Engineer: The target is a HIT domain-containing protein from Burkholderiales: MHMHIVPRYYVQSTEDHEFLRADGEGGVDYAPLIVNASPFTSPEAAADAVQDHCGGQGVVFRCYELEGS

The starting design is an 87-residue minibinder: SVKKIIEQIRTFLADPNLSEEEIMNFVGDLYEALKGMSKDDIKKILFEVMGVSSVKEAQLKLDEGIRKGISPAEGDIIVLMIRLILQ

In silico complex, binder last:
């Protein structure tokens, strides 16, 4: 069995400590818990999201996950 | 078994010098060991490792740990287990 463990990048706001989540309509909202958030596939996209959605007030957290989870 | 996996996790996390490759490999091995277990057994492992008594408490403790600089290895293991429980 072949496993694909890949890095994923989550954005947490430093203001309220919530995580960015895709809202299913092309925008974003926030989840209070990381397990309910939406990751980025690159650290560059996550950094852009900190600027775009957190006004620079966010941190990026890297998780190793099974691809397709 | 639940006890064996708990001991493997604790042994792994006791190493202060884990590389990213070692973490990635362990996450993969842990997934293979857990994917055939019942959710109740995965909960037993999670609760013992984190010292909690509910999935909600585990999620809250993880969120606090991420804010306070939880080690990458511990974070990855906990996220994996919570996701397997909630799927």
């Amino acid at each position: 069995m072949h496993m694909h463990i890949v890095p994923r990048y989550y954005v947490q706001s430093t203001e309220d400590h919530e995580f960015l989540r895709a809202d299913g309509e092309g925008g974003v909202d926030y989840a209070p818990l990381i397990v309910n958030a939406s990751p980025f596939t690159s650290p560059e996209a996550a950094a852009d999201a900190v600027q775009d959605h957190c006004g620079g007030q966010g941190v990026v957290f890297r998780c190793y996950e099974l691809e397709g989870s | 078994s639940v006890k064996k996996i708990i001991e493997q996790i604790r042994t792994f996390l006791a190493d202060p010098n884990l590389s990213e490759e070692e973490i990635m490999n362990f996450v993969g091995d842990l997934y293979e060991a857990l994917k055939g277990m019942s959710k109740d057994d995965i909960k037993k492992i999670l609760f013992e490792v984190m010292g909690v008594s509910s999935v909600k408490e585990a999620q809250l403790k993880l969120d606090e740990g991420i804010r306070k600089g939880i080690s990458p290895a511990e974070g990855d293991i906990i996220v994996l287990m919570i996701r397997l429980i909630l799927q």

How does it sit?

Analyst: All structures and outcomes here are computed by a model, not measured. The binder lies mostly against the target's strands. Its helix 2 covers target Ile5, Tyr64 and Leu66, while helix 4 meets His17, Phe19, Phe61 and the loop residues Leu33 and Ile34. Binder Glu20 and Asp76 form salt bridges with target Arg62, and binder Arg83 pairs with target Glu65.

Engineer: What happens with glutamate 32 to tyrosine plus aspartate 63 to phenylalanine?

Analyst: That candidate scores below the starting design, which remains the incumbent. Binder Glu32, on helix 2, grazes target Met3, and Asp63, on helix 4, rests against target Leu33. The new side chains cannot be placed reliably, so neither can be singled out.

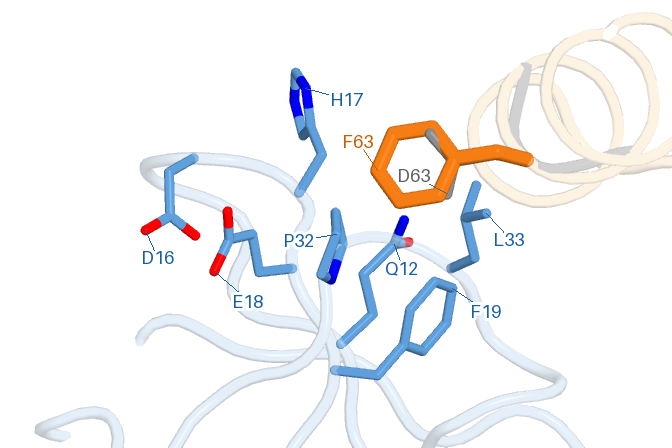
Aspartate 63 to phenylalanine, laid onto the earlier pose near target His17, Phe19 and Leu33, with the old side chain gray, the new one orange and target residues blue. In every panel, a dashed line is a polar contact in that particular model; a bond that most other predictions lack is treated as absent in the text.

Engineer: And isoleucine 82 to methionine, on helix 5?

Analyst: It is predicted to be neutral and is not kept. Isoleucine sits against target Val35, which methionine hardly reaches, suggesting that this contact matters little.

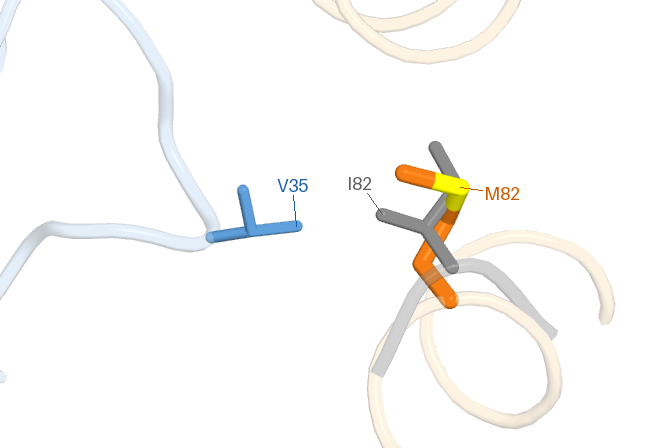
Isoleucine 82 to methionine, beside target Val35.

Engineer: How about aspartate 63 to glutamate with isoleucine 66 to valine?

Analyst: The pair is predicted to diminish binding and is dropped. In the incumbent, Asp63 touches target Leu33, and Ile66 nestles among target Phe19, Ile34 and Phe61. The shorter valine might underfill that hydrophobic patch, but the pose is uncertain and glutamate could also be responsible.

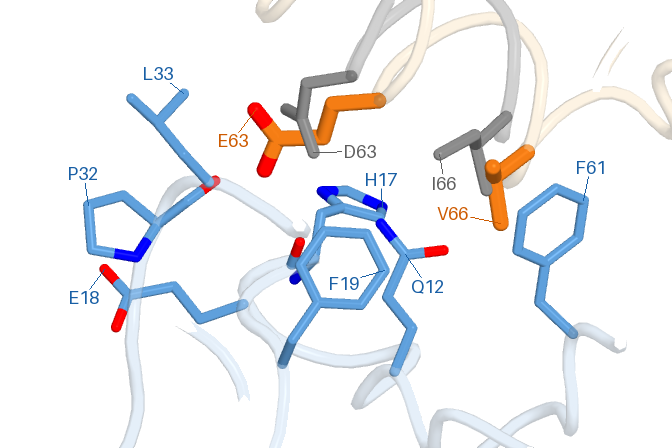
Aspartate 63 to glutamate and isoleucine 66 to valine, near target Phe19, Leu33 and Phe61.

Engineer: Glutamine 59 to serine, on helix 4?

Analyst: It scores level with the incumbent, so glutamine stays. Either residue contacts target Leu33. Contacts appear elsewhere, including a hydrogen bond from binder Arg67 to target His17, without any evident benefit.

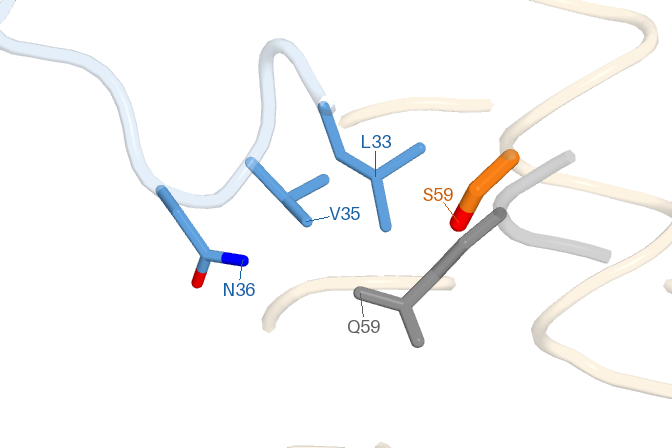
Glutamine 59 to serine, near target Leu33, Val35 and Asn36.

Engineer: What does glycine 28 to alanine do on helix 2?

Analyst: Predicted binding is about the same, and glycine stays. Glycine skims target Met3 and Ile5, whereas alanine's methyl meets target His2. Binder Asn25 also gains a hydrogen bond to His2, but these additions seem to count for little.

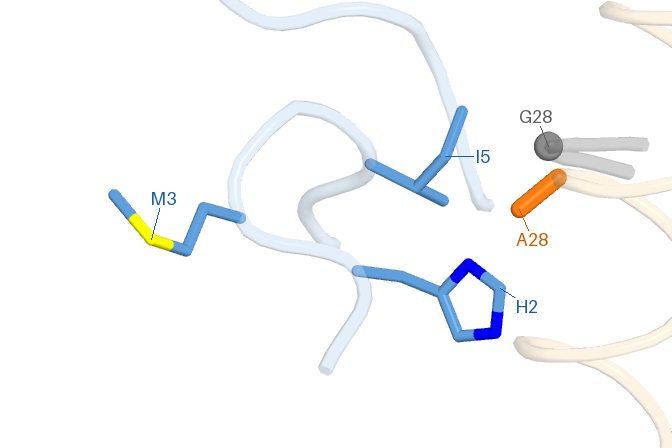
Glycine 28 to alanine, near target His2, Met3 and Ile5.

Engineer: Glutamate 32 to aspartate, together with aspartate 76 to tyrosine?

Analyst: This is predicted to be deleterious and is set aside. Binder Glu32 only brushes target Met3, but Asp76, on helix 5, pairs with target Arg62, touches Cys63 and hydrogen-bonds to the backbone of Tyr64. A bulky ring may not fit there, though no dependable pose shows it.

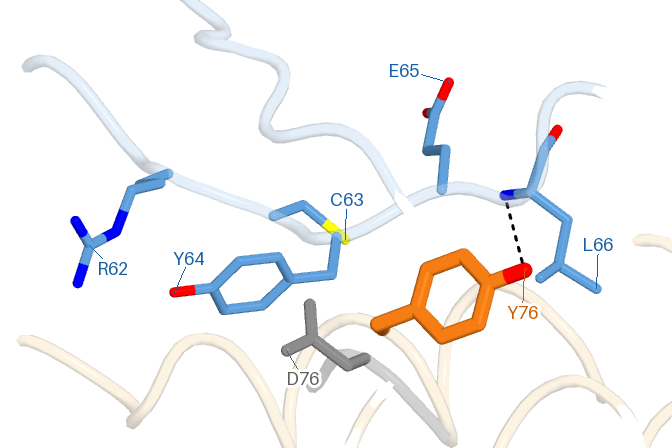
Aspartate 76 to tyrosine, near target Arg62, Cys63 and Tyr64.

Engineer: And leucine 60 to aspartate with aspartate 76 to histidine?

Analyst: It scores below the incumbent, which stands. Binder Leu60, on helix 4, lies at the fringe of target Leu33. Histidine might crowd the target strand that Asp76 grips, or the new aspartate might destabilize helix 4. With the pose unresolved, both are conjecture.

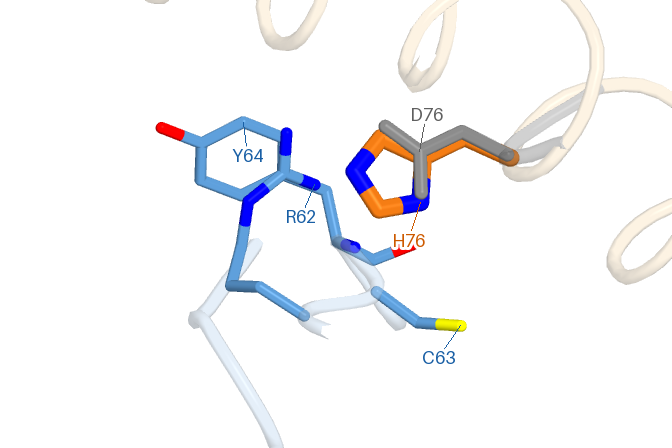
Aspartate 76 to histidine, laid onto the earlier pose beside target Arg62, Cys63 and Tyr64.

Engineer: What about methionine 24 to lysine plus glycine 28 to alanine?

Analyst: Together they are predicted to be neutral, and neither is adopted. On helix 2, lysine's long hydrocarbon stem preserves methionine's contacts with target Ile5 and Tyr64, and its amine hydrogen-bonds to the Ile5 backbone. Alanine also settles against Ile5, with no overall gain.

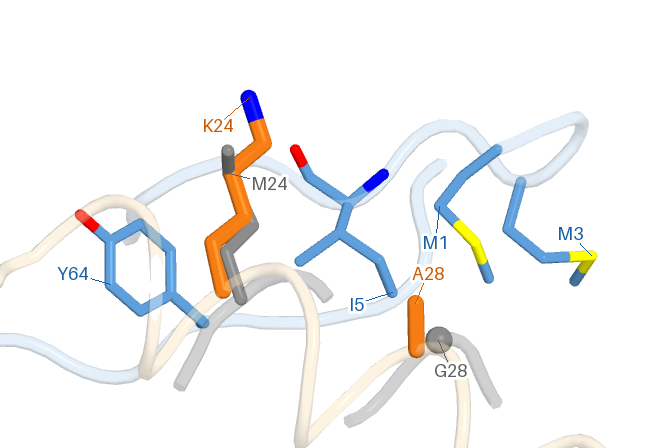
Methionine 24 to lysine and glycine 28 to alanine, near target Met3, Ile5 and Tyr64.

Engineer: Isoleucine 66 to glutamine with arginine 83 to histidine?

Analyst: Binding is predicted to diminish, so both are discarded. Glutamine would bring a polar amide to the hydrophobic patch around binder Ile66. Histidine probably cannot reproduce the hydrogen bond and salt bridge that Arg83 makes with target Tyr10 and Glu65. The pose is unreliable, and either change could be the cause.

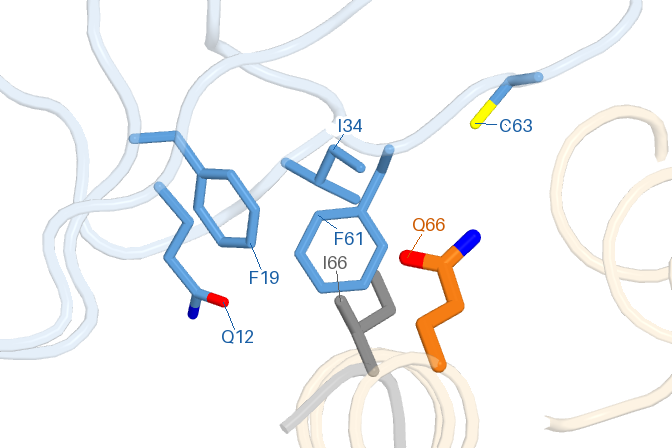
Isoleucine 66 to glutamine, among target Phe19, Ile34 and Phe61.

Engineer: Glutamate 20 to glutamine, on helix 2?

Analyst: The candidate roughly ties with the incumbent and is not retained. Glutamine keeps the hydrogen bond and packing with target Tyr64, and trades the salt bridge with target Arg62 for a hydrogen bond. The charge therefore seems dispensable.

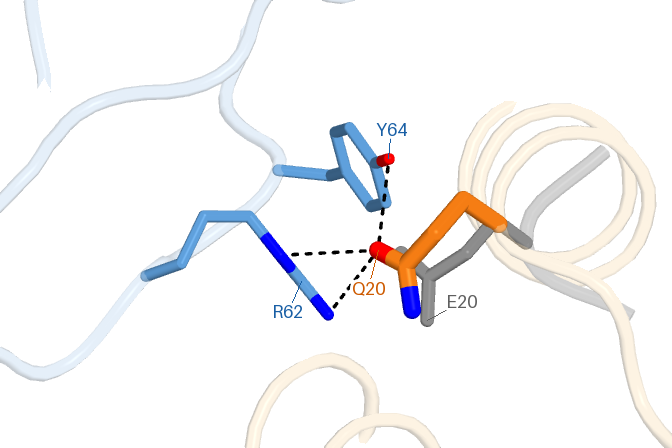
Glutamate 20 to glutamine, beside target Arg62 and Tyr64.

Engineer: How does valine 79 to leucine fare on helix 5?

Analyst: It scores above the incumbent and takes its place. Valine scarcely reaches target Ile34 and Cys63, while leucine, one carbon longer, presses against both. It likely fills a hydrophobic gap between the target's loop and strand.

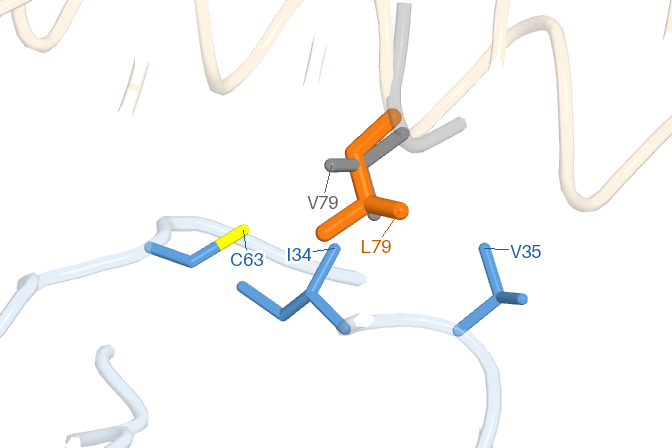
Valine 79 to leucine, near target Ile34, Val35 and Cys63.

Engineer: Tyrosine 31 to glutamate with isoleucine 66 to valine?

Analyst: That scores far below the new incumbent and is dropped. Binder Tyr31, on helix 2, covers target Leu66, and Ile66 meets target Phe19, Ile34 and Phe61. Both changes remove nonpolar surface, a plausible cause, but there is no trustworthy pose and their effects cannot be separated.

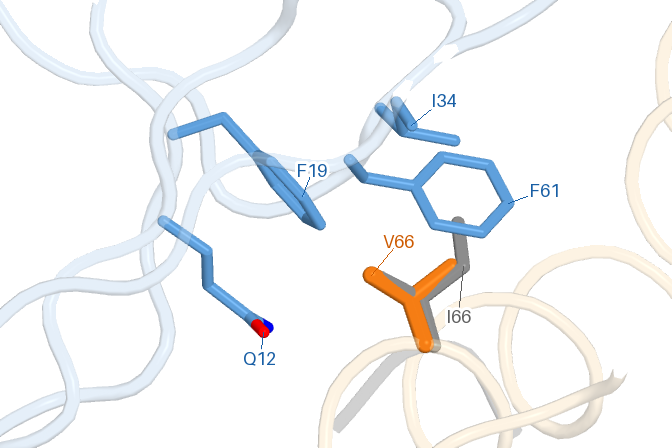
Isoleucine 66 to valine, among target Gln12, Phe19, Ile34 and Phe61.

Engineer: And methionine 24 to lysine with aspartate 63 to lysine?

Analyst: The pair is predicted to boost binding greatly, and both join Leu79 in the incumbent. Binder Lys24 retains the contacts with target Ile5 and Tyr64. Where Asp63 touches target Phe19 and Leu33, Lys63 stretches along His17 and Phe19 and hydrogen-bonds to the backbone of Pro32. The backbones of binder Lys63 and Arg67 also bond to target Gln12, while binder Ile66 leaves target Ile34. These contacts, and the earlier neutral candidate containing Lys24, point toward Lys63, but no candidate isolates it.

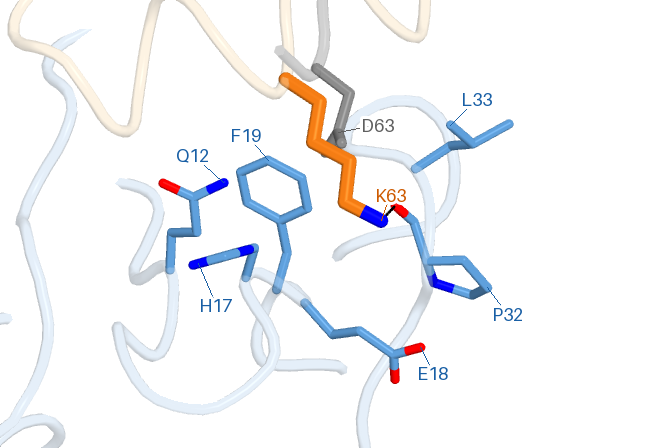
Aspartate 63 to lysine, near target Gln12, His17, Phe19 and Pro32.

Engineer: What about aspartate 76 to serine?

Analyst: It is predicted to be beneficial and is carried forward. Serine keeps the hydrogen bond to the target's Tyr64 backbone, although positions 76 and 20 both lose their salt bridges with target Arg62. Binder Ile66, Ile70 and Pro72 gain contacts with target Gln12, Phe61 and Arg62, respectively, while helix 2 gives up some contact with Tyr64 and His2. A small side chain may let this region settle closer, consistent with the poorer candidates bearing tyrosine or histidine here.

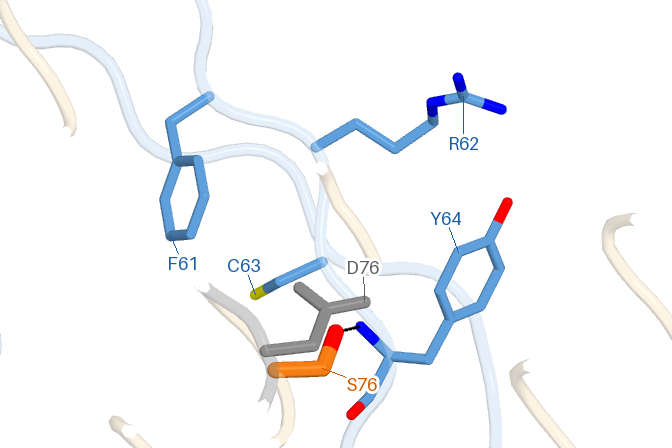
Aspartate 76 to serine, beside target Phe61, Arg62, Cys63 and Tyr64.

Engineer: Lysine 56 to isoleucine, on helix 4?

Analyst: The prediction is neutral, so lysine stays. Both side chains only graze target Leu33, probably too lightly for their chemistry to matter.

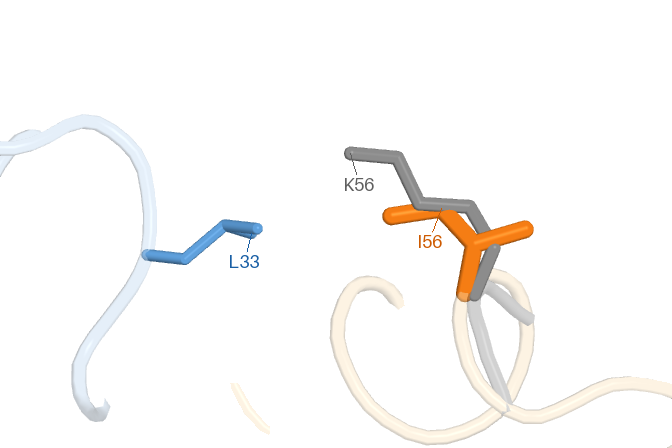
Lysine 56 to isoleucine, near target Leu33.

Engineer: Leucine 86 to phenylalanine, on helix 5?

Analyst: It scores on a par with the incumbent, and leucine remains. Each leans on target Val35, and the larger ring apparently adds nothing useful.

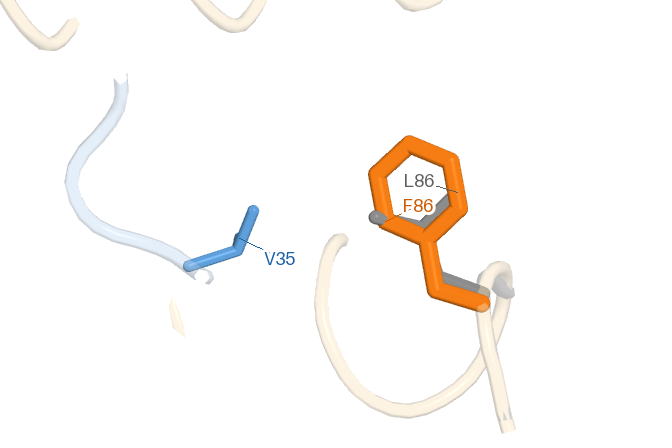
Leucine 86 to phenylalanine, beside target Val35.

Engineer: Which design comes out best overall?

Analyst: The one combining methionine 24 to lysine, aspartate 63 to lysine, aspartate 76 to serine and valine 79 to leucine. It scores far above the start, with a confidently predicted interface. Its sequence is: SVKKIIEQIRTFLADPNLSEEEIKNFVGDLYEALKGMSKDDIKKILFEVMGVSSVKEAQLKLKEGIRKGISPAEGSIILLMIRLILQ

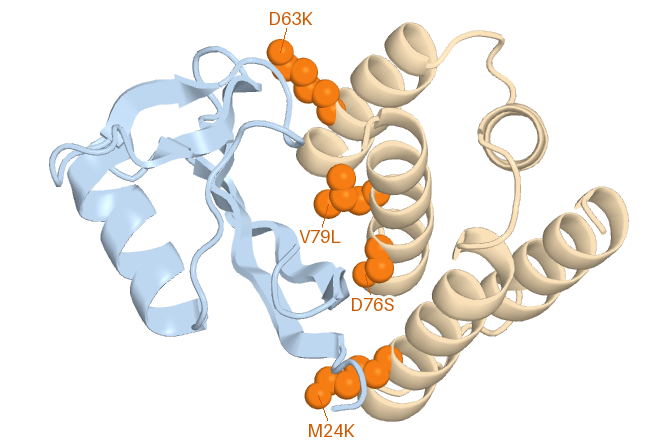
The whole final complex, with the target pale blue, the binder pale orange and side chains that differ from the start as orange spheres.

Engineer: So what does this target want from a binder?

Analyst: The predictions favor nonpolar coverage of its strands and adjoining loop, supported by hydrogen bonds to its backbone. On helix 5, that means leucine at 79, which ends up against target Tyr10 and Ile34, and a small hydrogen-bonding residue at 76 facing target Tyr64. On helix 4, they favor lysine at 63, reaching target Pro32, at least alongside Lys24.

They also favor keeping binder Ile66 against target Phe19 and Phe61, Tyr31 over target Leu66, and Arg83 paired with target Glu65, though that evidence comes from paired changes. With the same caveat, they argue against rings at 76, phenylalanine or glutamate at 63, and smaller or polar residues at 66. Salt bridges to target Arg62 appear optional, and the changes tried at binder positions 20, 28, 56, 59, 82 and 86 make little predicted difference.